Q: How does a nanobody grip a face of beta strands where aromatic and aliphatic side chains lie among polar and charged ones? That is the problem posed by a rhodanese-related sulfurtransferase from Hymenobacter.

The target sequence is: MEILAWLQAWYVARCDGEWEFREGIKLLSVSNPGWSVEINVSDTPLEDARIPLTQFHQSATDWYGYFLEDALFVGSGDPAKLEIILQVFRSLIEDSLPVASSATGS

The starting nanobody is: QVQLVQSGGGLVQAGGSLRLSCAASVRLSTIYEMGWYRQAPGKQRELVADIIAGRITIYADSGKGRFTISRDNAKNTVYLQMNRLKPEDTAVYYCHARTRSPEDTEAWGQGTQVTVSS

Co-folded model of the target and the binder:
Amino acid sequence: MEILAWLQAWYVARCDGEWEFREGIKLLSVSNPGWSVEINVSDTPLEDARIPLTQFHQSATDWYGYFLEDALFVGSGDPAKLEIILQVFRSLIEDSLPVASSATGS
Amino acid sequence: QVQLVQSGGGLVQAGGSLRLSCAASVRLSTIYEMGWYRQAPGKQRELVADIIAGRITIYADSGKGRFTISRDNAKNTVYLQMNRLKPEDTAVYYCHARTRSPEDTEAWGQGTQVTVSS
């Protein structure tokens, strides 16, 4: 599944009349330039998870990083890294699901 | 509305160190991006270092390995530690911030001169 279609389906599954009022997903630009992504993971298996800062910085134009704490996934990257950040988020969500005989395979 | 007040800077010999400070008039938790740019005579303003969401750090290639950005939330202050300074680091250094506030999207400090002599 394409990452944007996956994110939209995930977002729909989170909306319950309350979650989306708590700033569900934010996508912002940063000045250096690049992207900032913030995703509320409350009411998911990741709610109590903590991911320490993970950062890759090869150059001023080739970098990204992310962390998870306080029920908030945060990622940032250069202009070409938006998809990589969202793929990290997808992997965290998919790895957090209970194992089942019909696991989705991505 | 966000005010950024810079301190530090000045004249230093090549190989020396300086620490720049930038104090914000608001809590750093309301600032999603804060960092440093510099402008040398006859050149365009360029990124030096940036910190995003308080943790993700970015450095321009020219200062990578020599410069460190850090923050002190209790003092609402961001620092730029500059080591092994070179004459080509001579510039006016500007603090820059962008907030999550809908009314204030960015602010610039007043600038501070850094001069590195050989």
């Amino acid at each position: 599944m394409e990452i944007l279609a996956w994110l939209q389906a995930w977002y729909v599954a989170r909306c319950d009349g309350e979650w989306e009022f708590r700033e569900g997903i934010k996508l912002l630009s940063v000045s250096n330039p690049g992207w900032s992504v913030e995703i509320n993971v409350s009411d998911t298996p990741l709610e109590d998870a903590r991911i320490p800062l993970t950062q890759f910085h090869q150059s001023a134009t080739d970098w990204y990083g992310y962390f998870l704490e306080d029920a908030l996934f945060v990622g940032s990257g250069d202009p070409a890294k938006l998809e990589i950040i969202l793929q990290v988020f997808r992997s965290l969500i998919e790895d957090s699901l209970p194992v089942a005989s019909s696991a989705t395979g991505s | 509305q966000v005010q950024l007040v810079q301190s530090g800077g000045g004249l230093v010999q090549a190989g020396g160190s300086l620490r720049l400070s930038c104090a914000a008039s608001v809590r750093l938790s309301t600032i999603y991006e804060m960092g440093w740019y510099r402008q040398a005579p006859g050149k365009q303003r360029e990124l030096v270092a940036d910190i995003i969401a308080g943790r993700i750090t970015i450095y321009a290639d020219s200062g990578k390995g020599r410069f460190t950005i850090s923050r002190d939330n209790a003092k609402n202050t961001v620092y730029l530690q500059m080591n092994r300074l070179k004459p080509e680091d001579t510039a006016v250094y500007y603090c820059h911030a962008r907030t999550r506030s809908p009314e204030d999207t960015e602010a610039w400090g007043q600038g501070t001169q850094v001069t590195v002599s050989s």

A: It has to cover the oily patches while giving buried polar groups a partner. Every gain, loss or lack of change described here is a computed estimate, as are the structures, and none is measured. Residues are numbered sequentially along each chain, without an antibody scheme.

Q: With the starting design as the current lead, what do L28N in CDR1 and I52V in CDR2 do? The binder's L28 makes no lasting contact, while I52 rests against target V30, W63 and S76.

A: Predicted binding is reduced. V52 keeps only V30, N28 stays unengaged, and binder Y32 trades target L28 and S29 for S36. The shorter valine probably leaves a gap, though the two edits are not separated.

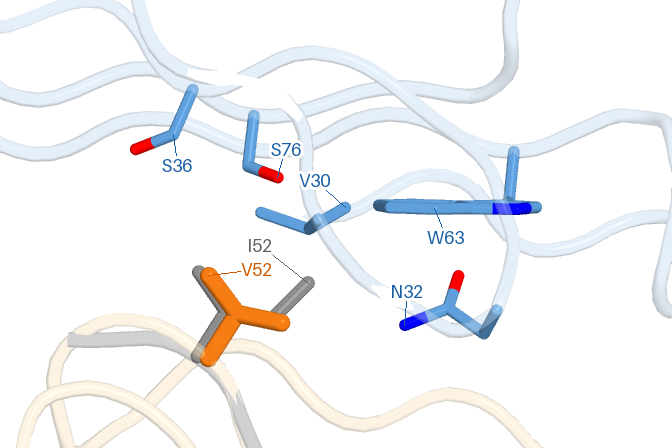
I52V near target V30, W63 and S76, with the old side chain gray, the new one orange and target residues blue. The close-ups each come from a single predicted structure, whose polar contacts are dashed; some don't hold up in repeat predictions, and the text doesn't count them.

Q: What about I56P with T57P? In CDR2, I56 covers target G65, F67 and S76, and the T57 backbone hydrogen-bonds to target Q55.

A: This variant ranks far worse and cannot be placed reliably. Proline lacks an amide hydrogen and constrains the backbone, so two in a row may distort this stretch.

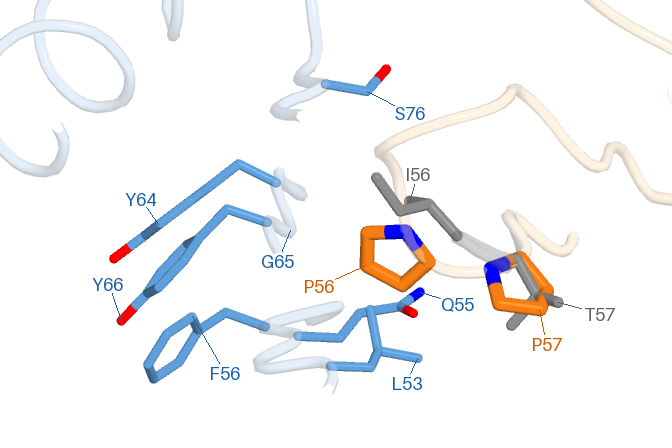
I56P and T57P, overlaid on the earlier pose, near target Q55, G65 and S76.

Q: And D50S with I58N, both in CDR2? D50 hydrogen-bonds to target N32, and I58 leans on target W63.

A: Predicted binding is essentially unchanged, so the lead stays. S50 keeps the N32 bond, while N58 retains W63 and bonds to target N32, H57 and the A60 backbone. Binder L47 loses N32. The new bonds may only repay the cost of shedding water.

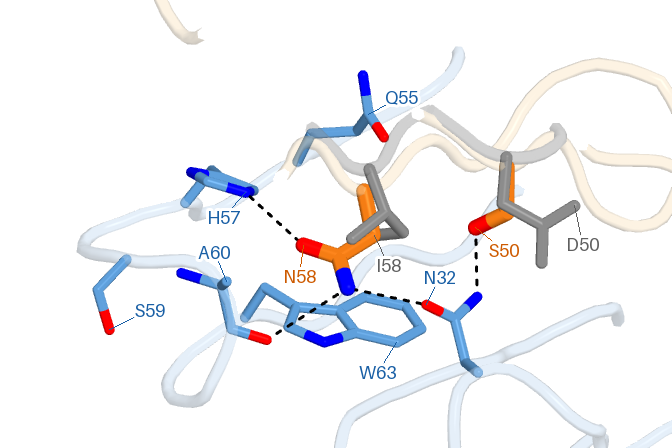
D50S and I58N beside target N32, H57, A60 and W63.

Q: R55 in CDR2 touches target L53 and F67 and forms a salt bridge with E69, but sits near the target's positive R50. How does R55Y fare?

A: It ranks worse. Tyrosine keeps only F67, suggesting that the salt bridge and extra packing outweigh any repulsion from R50.

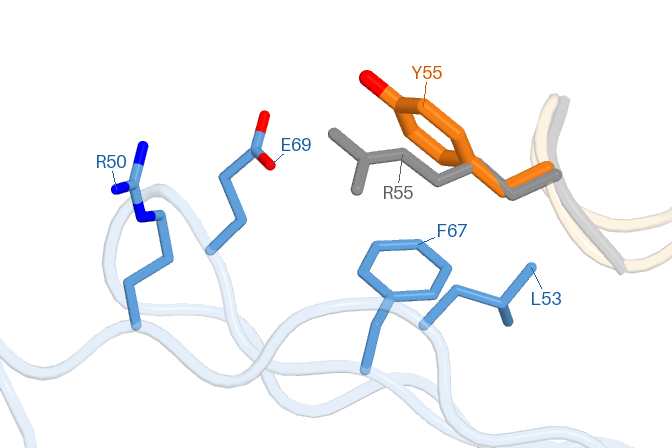
R55Y among target R50, L53, F67 and E69.

Q: What if E33R comes with I56V, at the residue covering target G65? E33 in CDR1 lies against target V30 and S31, bonding to the serine's side chain and backbone.

A: Predicted binding is sharply reduced, with no dependable pose. The charge reversal, the smaller side chain at 56 or both could be responsible.

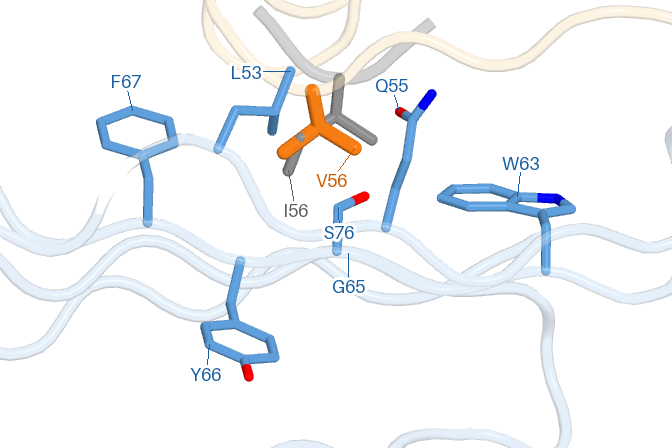
I56V beside target G65, F67 and S76.

Q: How about I52S with I58L? Both isoleucines touch target W63, and I52 also meets V30 and S76.

A: The pair ranks far worse. L58 reaches target N32, H57, A60 and W63, but S52 holds nothing steadily, and binder Y32 and D61 lose contacts. Lost hydrophobic bulk at 52 is the likelier cause.

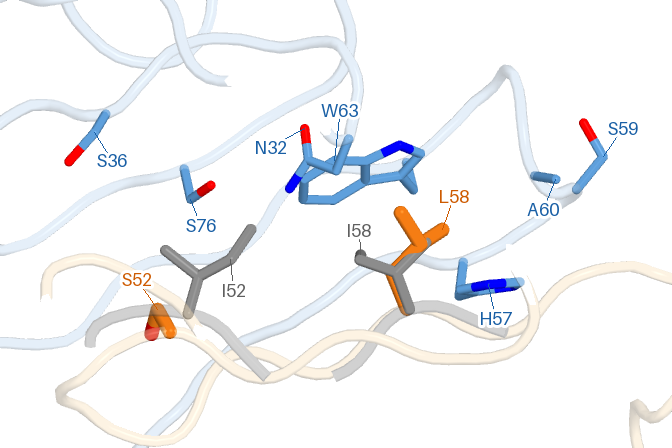
I52S and I58L near target N32, H57, W63 and S76.

Q: Suppose E33T and R55H replace the partners of target S31 and E69?

A: Expected binding is greatly reduced, and the binder's placement is uncertain. Both replacements are shorter and histidine is mostly neutral, so both polar links may fail, but no reliable contacts confirm this.

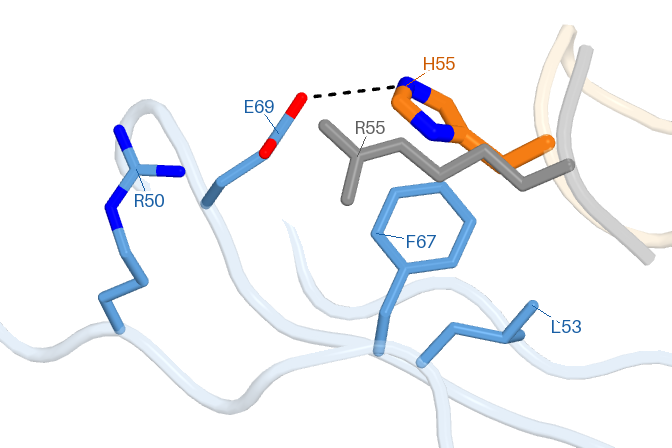
R55H with target R50, L53, F67 and E69.

Q: What does R55K do where arginine meets target L53, F67 and E69?

A: It ranks about the same and is not carried forward. Lysine preserves the packing and salt bridge without the close approach to target R50. Either long, positive side chain seems to serve.

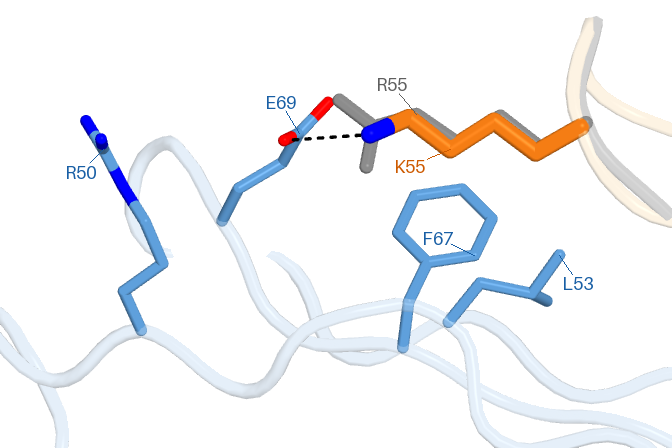
R55K alongside target R50, L53, F67 and E69.

Q: And I52Y, where isoleucine sits among target V30, W63 and S76?

A: Modelled binding is reduced. Tyrosine touches the same residues, but binder Y32 and D50 lose their hydrogen bonds, and D61 leaves target S59. The ring may push its neighbours out of position.

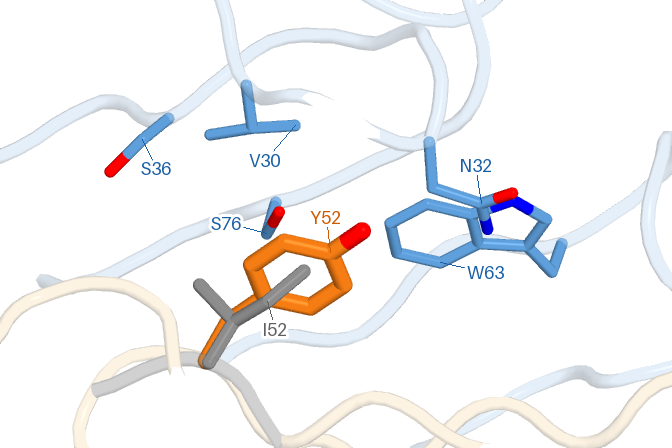
I52Y amid target V30, N32, W63 and S76.

Q: What follows from E33I with I56G, changing the side chains that meet target S31 and F67 respectively?

A: The variant ranks far worse and lacks a trustworthy pose. Isoleucine's side chain cannot hydrogen-bond, and glycine has none to pack, so either loss could matter.

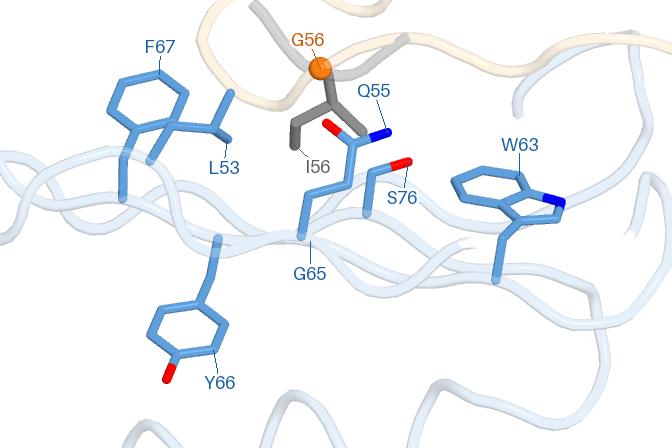
I56G, overlaid on the earlier pose, near target G65, F67 and S76.

Q: Binder A53 and R55 in CDR2 both touch target F67, and R55 pairs with E69. What about A53L with R55L?

A: A large reduction in binding is predicted. The binder's L53 leaves F67 for target S36, E38 and V74, while L55 keeps F67 without a salt bridge. Crowding at 53 may compound the lost charge pair.

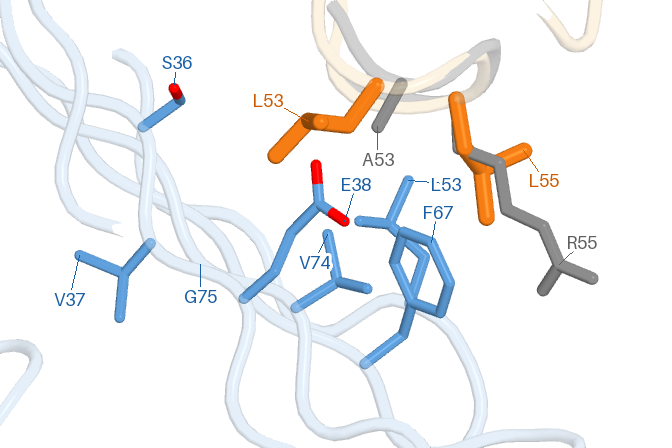
A53L and R55L near target S36, E38, F67 and V74.

Q: And R55Y with I56Q, at the residues facing target E69 and G65?

A: It ranks far worse, with no clear docking arrangement. R55Y alone costs less, so a polar glutamine on the patch that I56 covers probably adds to the damage.

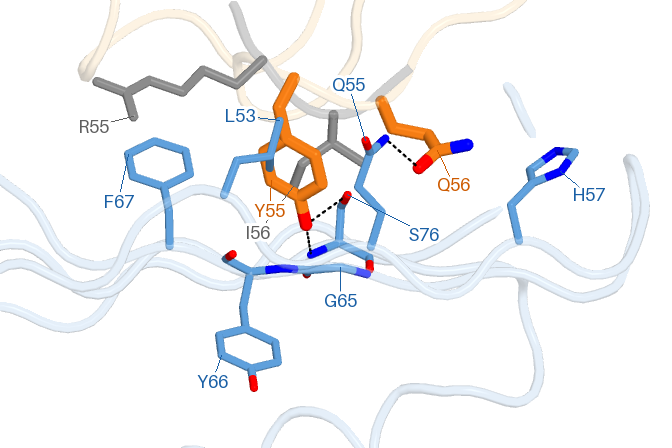
R55Y and I56Q around target L53, G65, F67 and S76.

Q: How does R55L do with I58W? R55 bridges to target E69, and I58 touches only target W63.

A: Predicted binding is improved, and this variant becomes the current lead. W58 spreads across target N32, H57, A60 and W63 and bonds to the A60 backbone, while L55 keeps only F67. Binder L47 gains target S31, and D61 loses S59. Asparagine and leucine at 58 reach similar neighbours, so tryptophan's broad, rigid ring may be what counts, though it is not tested alone.

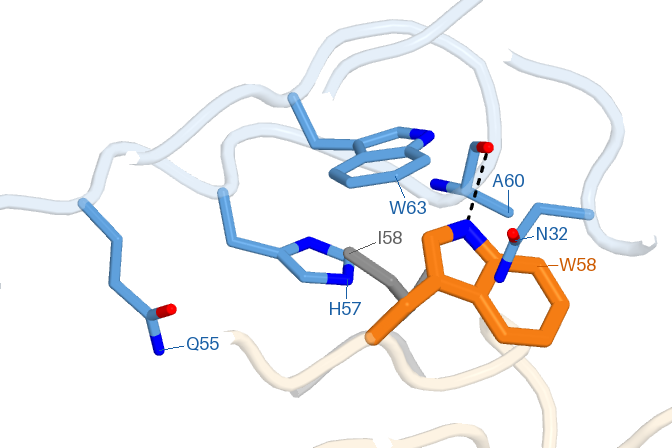
I58W among target N32, H57, A60 and W63.

Q: In this lead, I56 covers target G65, F67, G75 and S76. What does I56V do by itself?

A: It ranks far worse, and the pose becomes unreliable. Glycines leave a strand's surface exposed, and isoleucine's extra carbon may be needed to fill that hollow. This edit could also account for the earlier E33R and I56V result.

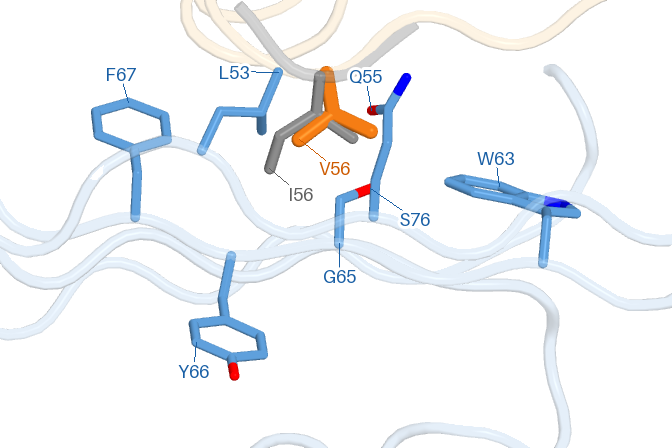
I56V, overlaid on the earlier pose, by target G65, F67 and S76.

Q: What about T57H? T57 now bonds to target Q55 through both backbone and side chain.

A: Computed binding is strongly reduced. The histidine only grazes Q55, and binder Y32, A53 and I56 each lose a contact. The larger ring seems to unseat the loop.

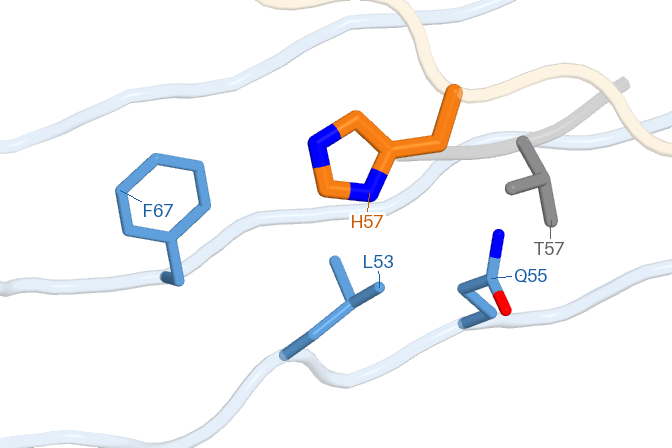
T57H next to target L53, Q55 and F67.

Q: And D50N with L55R? D50 touches and bonds to target N32, while L55 rests on target F67.

A: This ranks better, and both edits join W58 in the current lead. N50 keeps the N32 contacts, and R55 restores the E69 salt bridge despite nearby target R50. That bridge plausibly explains the gain, although removing the charge at binder position 50 may contribute.

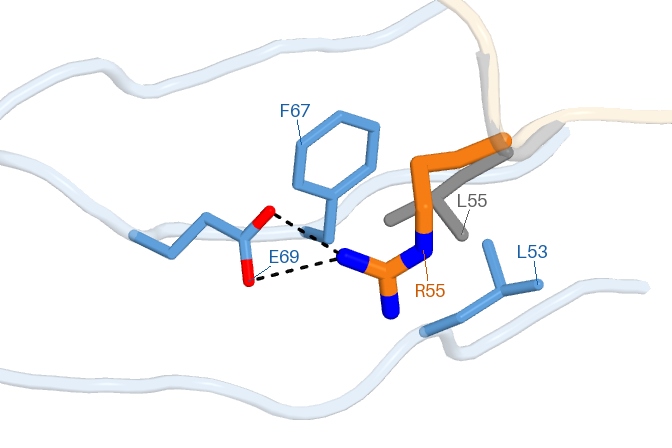
L55R beside target L53, F67 and E69.

Q: Y59 in CDR2 hydrogen-bonds through its backbone to target H57. What happens with Y59P?

A: The variant ranks worse. Proline only brushes H57, and binder A53, T57 and W58 each give up a contact. Its ring probably disrupts the backbone pairing that aligns this segment.

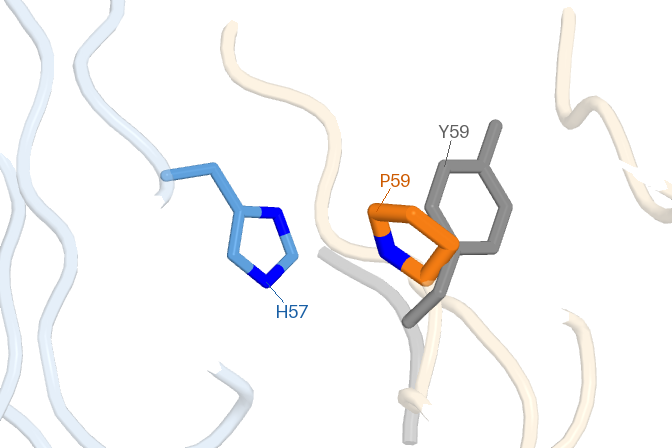
Y59P with target H57.

Q: In CDR3, R100 forms a salt bridge with target E38. How does R100Y fare?

A: Predicted binding is improved, making this the current lead. Y100 hydrogen-bonds to E38 and lies against target K26, L28 and E38. It likely benefits from adding ring packing while keeping a polar link, and perhaps from removing a positive charge near K26.

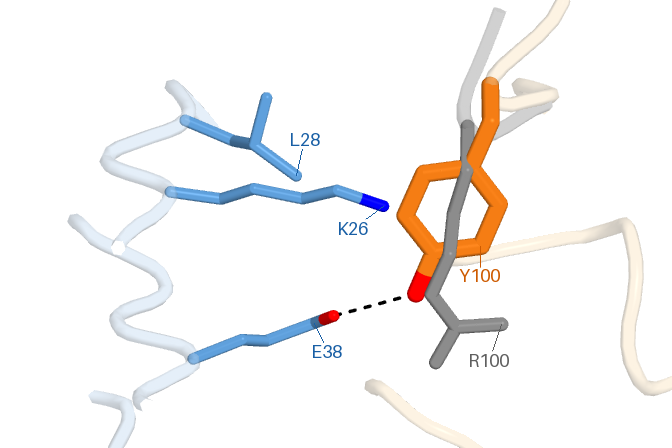
R100Y against target K26, L28 and E38.

Q: Which design comes out best overall?

A: The one carrying D50N, I58W and R100Y, with the original arginine at 55. It ranks far better than the start, and its interface is predicted with confidence.

Its sequence is: QVQLVQSGGGLVQAGGSLRLSCAASVRLSTIYEMGWYRQAPGKQRELVANIIAGRITWYADSGKGRFTISRDNAKNTVYLQMNRLKPEDTAVYYCHARTYSPEDTEAWGQGTQVTVSS

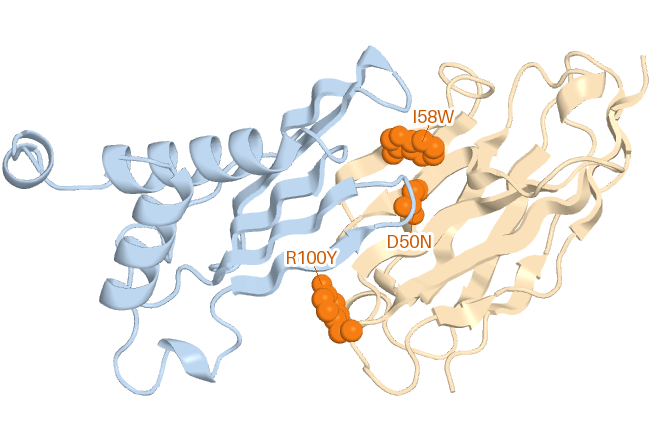
The whole final complex, with the target pale blue, the binder pale orange and side chains that differ from the start as orange spheres.

Q: So what does this target want from a binder?

A: The predictions favor a closely fitted hydrophobic core in CDR2: isoleucine at 52 against target V30 and W63, isoleucine at 56 over G65 and F67, and probably tryptophan at 58 and a small residue at 53. Around it, they favor a long positive side chain at 55 for target E69, a small hydrogen-bonding one at 50 for N32, threonine at 57 for Q55, and tyrosine at 100 for K26, L28 and E38. Binder Y32 and E33 hold the target's strand around V30, though neither is edited alone.

They disfavor shrinking 52 or 56, bulky rings at 52 or 57, giving up the charge at 55, and proline where the binder's backbone pairs with target Q55 and H57. Extra hydrogen bonds alone need not improve predicted binding, and added bulk seems to pay only where the neighbouring contacts largely survive.